# Varying an antibody Fv against a bacterial DUF427 protein

The target was a bacterial DUF427 domain-containing protein, possibly just one domain of it.

Target sequence: MAKGHTITIEQGTRRVRVVRDGRVLADSARPLVLRETGCPVRYYLPAEDVRLDLLTPSGTHTHCPFKGTASYWSLPDAPDLVWSYPDPKPDVAAIKGHLCFYEVEVE

Starting antibody Fv: VH: EVQLVESGGDLVKPGGSLKLSCAASGFLFKYFDMSWVRQTPDKRLEWVATIYYQDGSTYYPDSVKGRFTISRDNAKNTLYLQMSSLKSEDSAMYYCARTGPHYGEGFDYWGQGTLVTVSA VL: DIVMTQSPSSLTVTAGEKVTMSCTSSQSLFDEDWGVDFLTWYQQKPGQPPKVLIYWAEYRHSGVPDRFTGSGSGTDFTLTISSVQAEDLAVYYCQNDQYIPLTFGGGTKLELK

The site included the target's N-terminal loop around His5, a strand and loop running from His61 to Phe66, and a patch formed by Ala78, Pro79, Leu81, Tyr102 and Glu103. Numbering is sequential along each chain, not by an antibody scheme.

All structures and effects on binding were computed, and none was measured. Each variant was built on, and compared with, the best design so far, called the incumbent.

## 1. VL D33H

VL Asp33, in CDR-L1, formed a backbone-to-backbone hydrogen bond with target His5. With histidine there, the binder was expected to bind less avidly than the incumbent. No reliable pose emerged. Since the original bond used only backbone atoms, the side chain may have mattered indirectly, perhaps by shaping the loop.

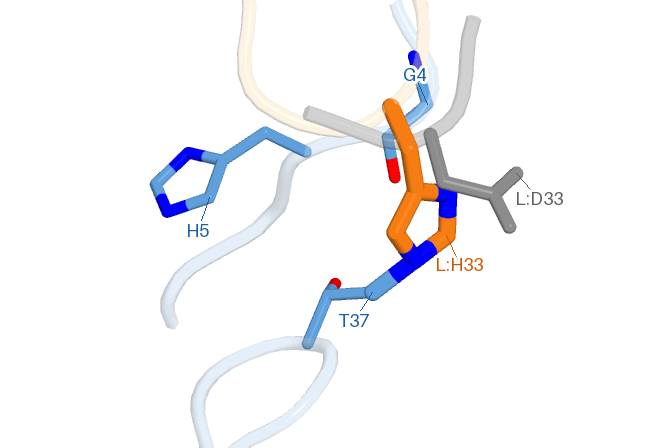
VL D33H near target Gly4, His5 and Thr37, with the old side chain gray, the new one orange and target residues blue. In every panel, a dashed line is a polar contact in that particular model; the text counts only contacts that most of the models share.

## 2. VH H102Y and VL S62W

VH His102, in CDR-H3, lay against target Thr62, His63 and Cys64, while VL Ser62, in CDR-L2, grazed target His61 and His63. Together the changes were predicted to stabilize the complex, and both were kept. The tyrosine rested on Cys64, and the tryptophan hydrogen-bonded to His61 and lay against it and Thr69. The large indole plausibly covered surface beyond serine's reach, though neither change was tested alone.

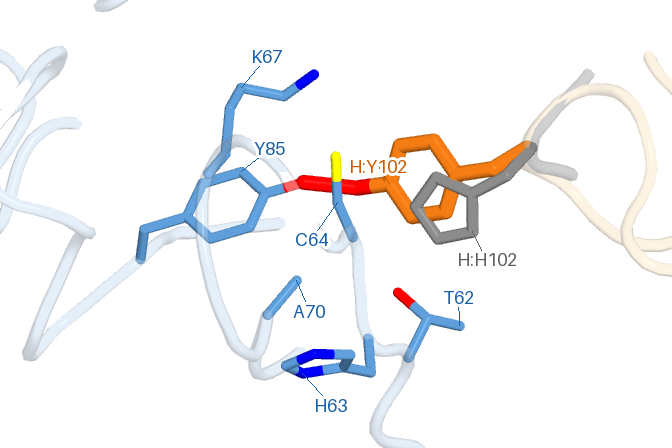
VH H102Y beside target Thr62, His63, Cys64 and Tyr85.

## 3. VL E32D

VL Glu32, in CDR-L1, brushed target Lys3 and Gly4. The variant was predicted to be about as good a binder as the incumbent and was not kept. Asp32 made a backbone-to-backbone hydrogen bond with Gly4, but shortening the acid brought no evident benefit.

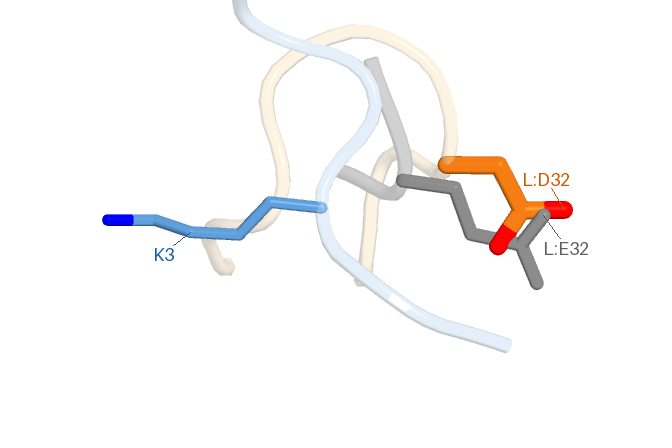
VL E32D near target Lys3.

## 4. VH G26V and F32L

In CDR-H1, VH Gly26 skimmed target Pro79, and VH Phe32 lightly touched target Tyr102. The variant's modelled binding fell short of the incumbent's. Its placement was uncertain, leaving no contacts to interpret. Branched valine might have strained the loop, or leucine might have supported it less well than a ring.

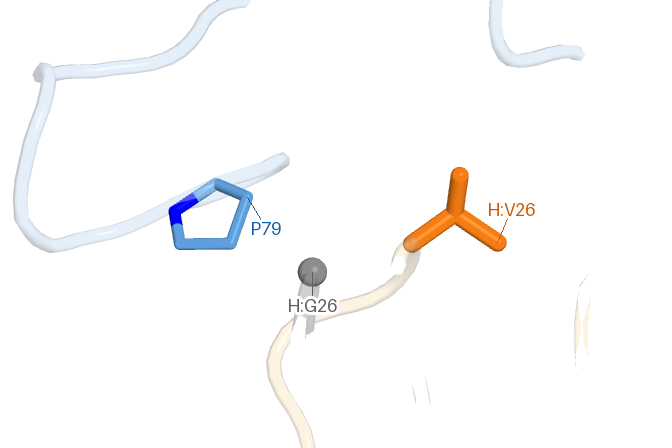
VH G26V near target Pro79.

## 5. VH G26H and F32Y, VL E32S and Y59L

VH Gly26, VH Phe32 and VL Glu32 had only marginal contacts, whereas VL Tyr59, in CDR-L2, leaned on target Pro65. The variant showed reduced predicted binding. VH Tyr32 gained a hydrogen bond to target Tyr102, VL Leu59 still met Pro65, and the other two positions stayed peripheral. The contacts did not explain the loss, although aromatic rings often stack well against proline.

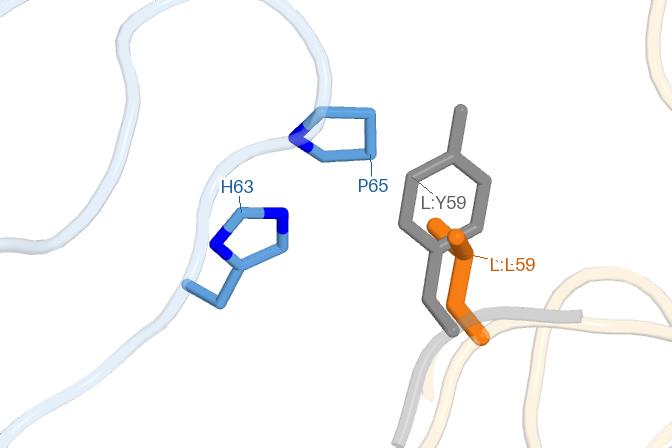
VL Y59L beside target His63 and Pro65.

## 6. VH L28D and Y102F, VL E32K and W34E

VH Leu28 nestled against target Ala78, Leu81 and Tyr102, and VH Tyr102 against Cys64. VL Glu32 brushed target Lys3 and Gly4, and VL Trp34 covered His5 and Phe66. This binder was expected to bind far less avidly than the incumbent, and it could not be placed with confidence. Putting acids on two largely hydrophobic patches was a likely cause, since burying charge is costly, but no change was isolated.

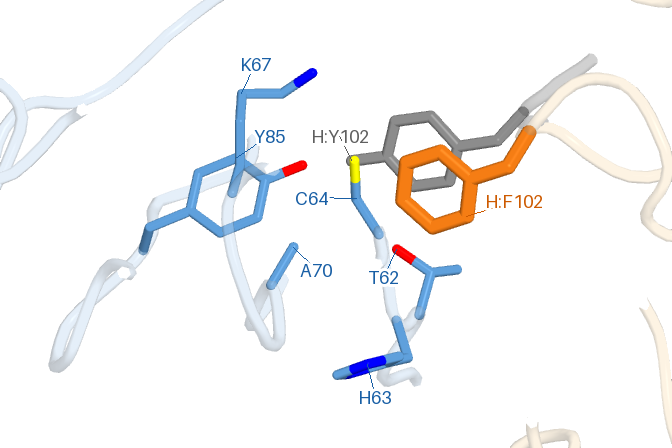
VH Y102F near target Thr62, His63, Cys64 and Tyr85, with the variant laid onto the earlier design's pose.

## 7. VH G26D

VH Gly26 sat at the rim, just reaching target Pro79. Aspartate left the complex's predicted stability essentially unchanged and was not adopted. It too only skimmed Pro79, while VH Phe32 settled against target Tyr102. Glycine was apparently not essential here.

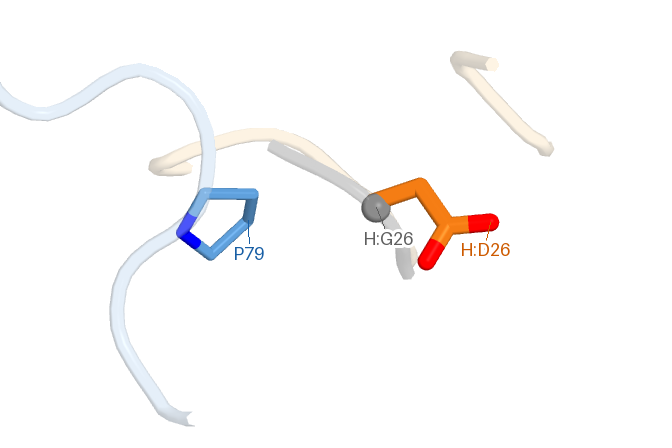
VH G26D near target Pro79.

## 8. VH G26D and VL D31N

The same change beside target Pro79 was paired with one at VL Asp31, which had no persistent target contact. The variant was computed to bind about as well as the incumbent, which stayed. VH Asp26 brushed Pro79 and Asp80, VL Asn31 remained disengaged, and VL Tyr55 lost contact with target Pro65. None of this appeared to matter much.

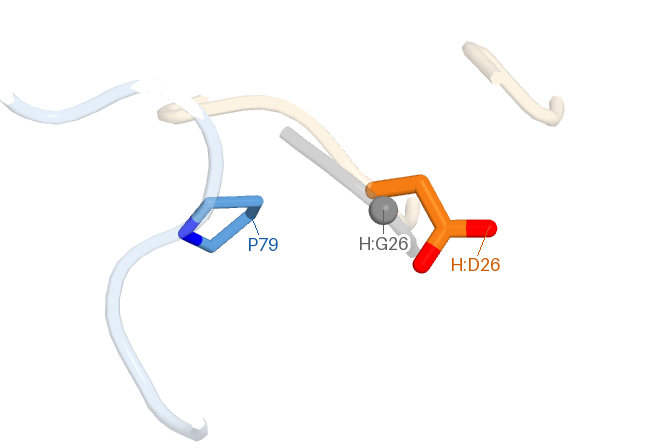
VH G26D alongside target Pro79.

## 9. VH Q54R and VL Y55E

VH Gln54, in CDR-H2, grazed target Pro40. VL Tyr55, a framework residue, hydrogen-bonded to the backbone of target His63 and lay against Pro65. The variant's modelled binding outperformed the incumbent's, and both changes were carried forward.

Arg54 hydrogen-bonded to the backbone of target Gly38 and rested on Pro40, while Glu55 made no lasting contact. VL Trp34 gained target Thr37, and VL Trp56 lost Phe66. Arginine's long reach may have helped, or removing the tyrosine may have let neighbors settle differently.

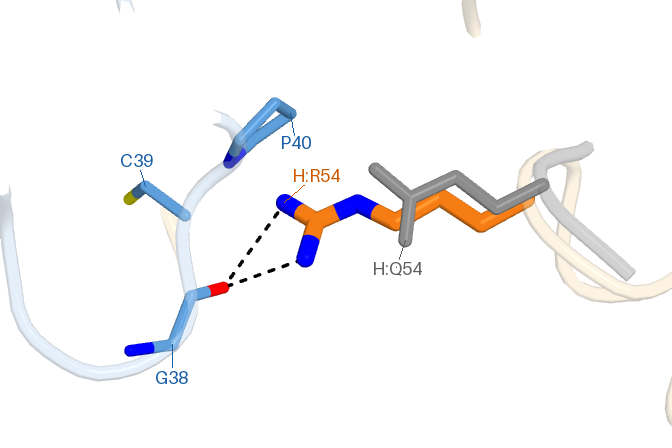
VH Q54R beside target Gly38, Cys39 and Pro40.

## 10. VH Y102H and Y103H, VL F38R and W62S

In the incumbent, VH Tyr102 hydrogen-bonded to target Thr62 and Tyr85 and lay along Thr62, His63 and Cys64. VL Trp62 engaged target His61 and Thr69, while VH Tyr103 and VL Phe38 had no steady contacts. The variant showed reduced binding in the prediction.

VH His102 and VL Ser62 retained only glancing contacts, the other new residues made no steady ones, and VL Trp34 lost target Thr37. Undoing variant 2 probably contributed, though the accompanying changes could also have hurt.

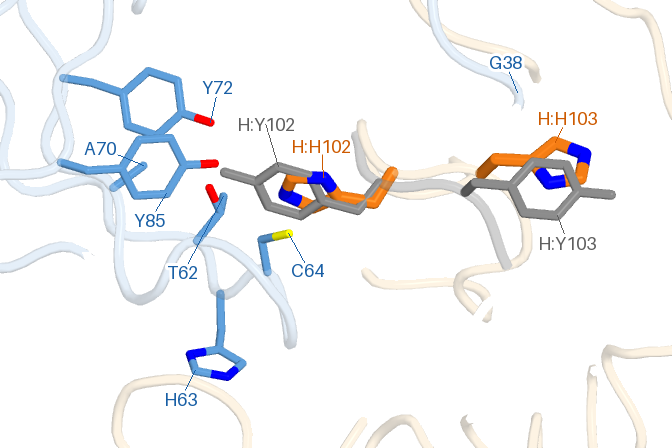
VH Y102H and Y103H near target Gly38, Thr62, His63, Cys64 and Tyr85.

## 11. VH Y102L and Y103F

VH Tyr102 bridged target Thr62 and Tyr85, while VH Tyr103 made no regular contact. This binder was expected to bind less avidly than the incumbent. Leu102 kept only Cys64, Phe103 stayed uninvolved, and VL Trp34 again lost target Thr37. Leucine has neither a flat ring nor a hydroxyl, which plausibly accounted for the decline.

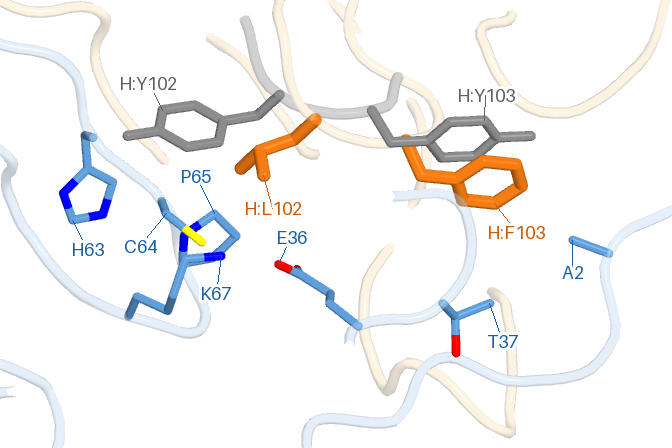
VH Y102L and Y103F near target Thr37, His63, Cys64 and Pro65.

## 12. VH F32N and VL Y59G

VH Phe32 lightly touched target Tyr102, and VL Tyr59 lay across target His63 and Pro65. The changes were predicted to destabilize the complex greatly. Neither new residue held a contact, and VL Trp34 lost target Thr37, although VL Asp33 gained a backbone hydrogen bond with Lys3. Removing both rings probably cost packing and perhaps loop support.

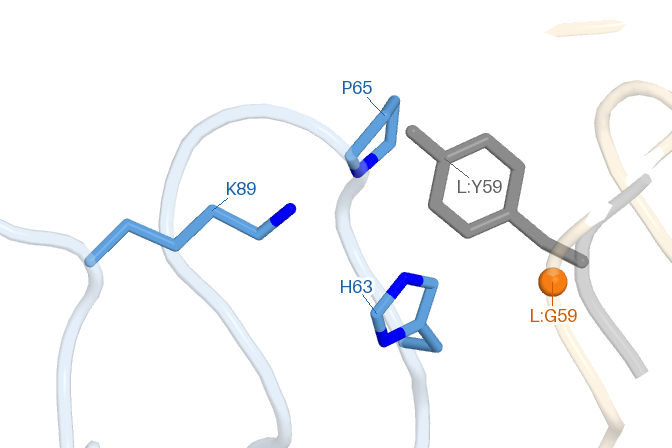
VL Y59G near target His63, Pro65 and Lys89.

## 13. VH R54E and VL D37N

VH Arg54 engaged target Gly38 and Pro40, while VL Asp37 had no stable contact. The variant was predicted to bind about as well as the incumbent and was set aside. Glu54 merely brushed Pro40, Asn37 stayed out of contact, and VL Trp34 lost target Thr37. Unless the asparagine compensated, arginine's hydrogen bond was dispensable, which cautions against crediting it for variant 9.

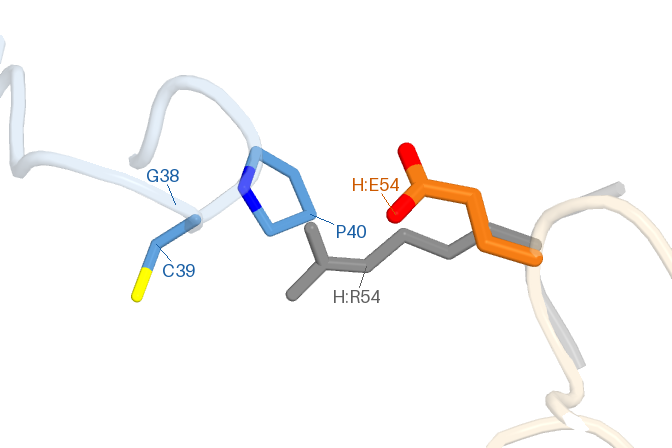
VH R54E beside target Gly38, Cys39 and Pro40.

## 14. VL V36L

VL Val36, in CDR-L1, only just reached target Pro65 and Phe66. The variant's modelled binding surpassed the incumbent's, and leucine was kept. It fitted against both residues, and VL Asp33 gained a backbone hydrogen bond with target Gly4. This change came alone, so the credit was its own: one extra carbon probably closed a gap over a nonpolar surface.

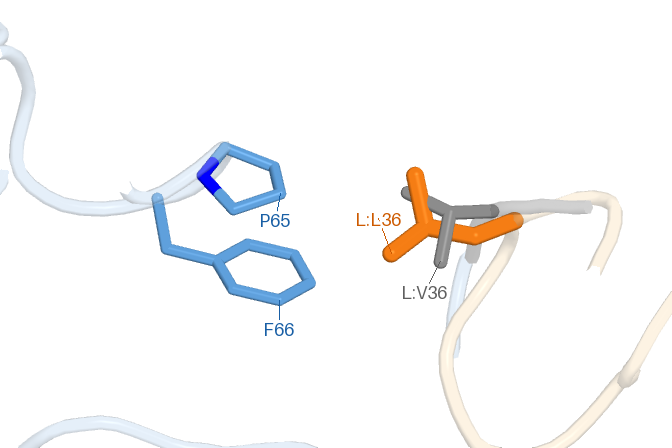
VL V36L beside target Pro65 and Phe66.

## 15. VH Y53Q, VL E32D, D37N and D97L

VH Tyr53 grazed target Pro40, and VL Glu32 the target's Met1, Ala2 and Lys3. VL Asp37 and Asp97, the latter in CDR-L3, made no sustained contact. The variant showed improved predicted binding, and all four changes were carried forward.

Asp32 brushed Lys3 and the others held no steady contact, so the contacts did not explain the gain. Removing two negative charges might have helped near this somewhat acidic target.

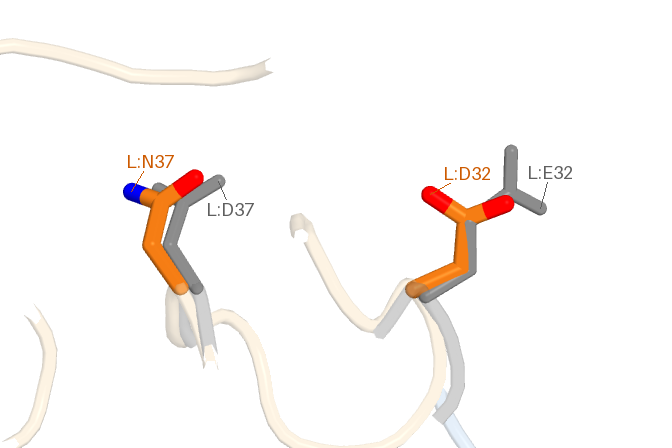
VL E32D and D37N, with no target residue close enough to be drawn.

## 16. VH G26D

VH Gly26 still skimmed target Pro79 in the new incumbent. With aspartate, the binder was expected to bind about as avidly, so glycine stayed. The contact remained marginal, again suggesting that this rim position tolerated an acid without profiting from it.

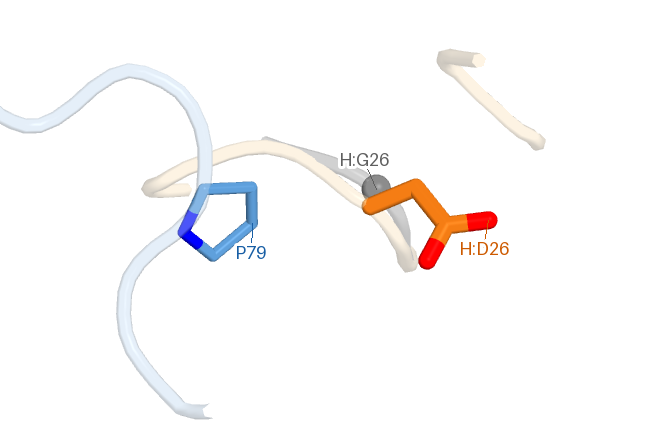
VH G26D next to target Pro79.

## 17. VH K30Y, F32L and Y102F, VL Y59I

VH Lys30 and Phe32 lightly touched target Glu103 and Tyr102, respectively. VH Tyr102 hydrogen-bonded to target Thr62 and Tyr85, and VL Tyr59 covered target His63 and Pro65. The changes were computed to destabilize the complex severely.

VH Phe102 and VL Ile59 preserved the packing, but the hydrogen bonds at VH 102 vanished with the hydroxyl. VH Tyr30 made no lasting contact, and VH Leu32 stayed marginal. The hydroxyl was a plausible culprit, though VH F32L and ring loss at VL 59 had also accompanied earlier declines.

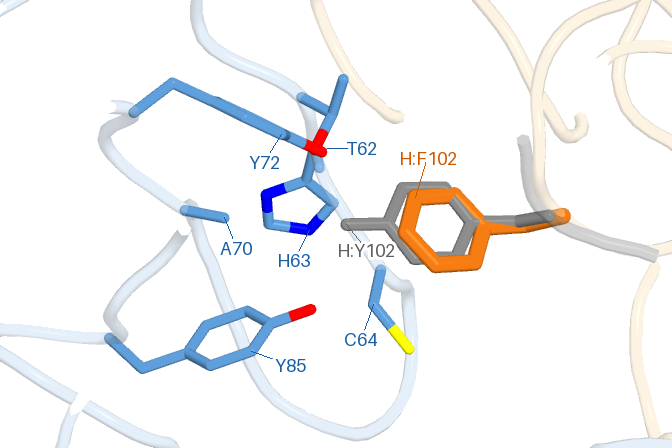
VH Y102F beside target Thr62, His63, Cys64 and Tyr85.

## 18. VH Y31N and VL D33Y

VH Tyr31 lay against target Tyr102 and Glu103, hydrogen-bonding to the latter. VL Asp33 rested on target Gly4 and made its backbone bond with His5. Versus the incumbent, the variant was predicted to be a far weaker binder.

VH Asn31 kept target Tyr102 but lost Glu103, and VL Trp34 lost Thr37. Yet VL Tyr33 bonded to the backbone from Lys3 to His5 and touched Gly4 and Thr37, while VH Lys30 and VL Asp32 gained salt bridges to target Glu103 and Lys3. Bonds to a possibly flexible terminus may have been poor compensation for losing VH Tyr31 or VL Asp33.

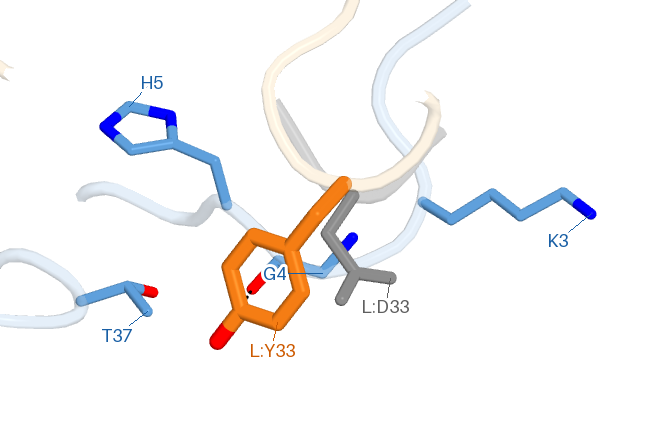
VL D33Y beside target Lys3, Gly4, His5 and Thr37.

## The best design and what the target wants

Variant 15 was the best overall, with a confidently modelled interface and far better predicted binding than the start. It carried VH Y53Q, Q54R and H102Y, and VL E32D, V36L, D37N, Y55E, S62W and D97L.

Final sequence: VH: EVQLVESGGDLVKPGGSLKLSCAASGFLFKYFDMSWVRQTPDKRLEWVATIYQRDGSTYYPDSVKGRFTISRDNAKNTLYLQMSSLKSEDSAMYYCARTGPYYGEGFDYWGQGTLVTVSA VL: DIVMTQSPSSLTVTAGEKVTMSCTSSQSLFDDDWGLNFLTWYQQKPGQPPKVLIEWAEYRHWGVPDRFTGSGSGTDFTLTISSVQAEDLAVYYCQNLQYIPLTFGGGTKLELK

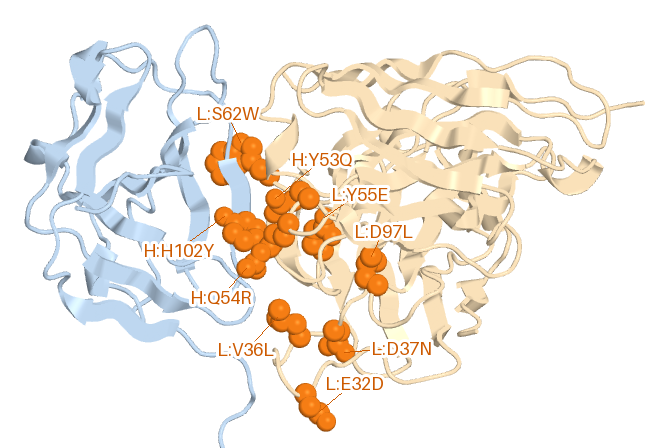
The final complex, with the target pale blue, the binder pale orange and side chains that differ from the start as orange spheres.

The predictions favored covering the target's His61 to Phe66 stretch with large side chains. Tyrosine at VH 102 offered a ring for packing and a hydroxyl for target Thr62 and Tyr85, with VH Pro101 also resting on Thr62. VL Trp62 suited target His61 and Thr69. Target Pro65 and Phe66 were covered by VL Trp34, Trp56, Tyr59 and Leu36, the last being the only gain isolated to one change.

On the flanks, the models favored retaining hydrophobic VH Leu28 against target Ala78, Leu81 and Tyr102, VH Tyr31 against Glu103, and VL Asp33 beside His5. VH 26 tolerated aspartate, and VH 54 appeared to accept either charge.

The predictions argued against acids on the hydrophobic patches, bulky rings at VL 33, and replacing the aromatics at VH 31, VH 32, VH 102 or VL 59, although most of that evidence came from combined changes. Extra hydrogen bonds were no guarantee of better predicted binding.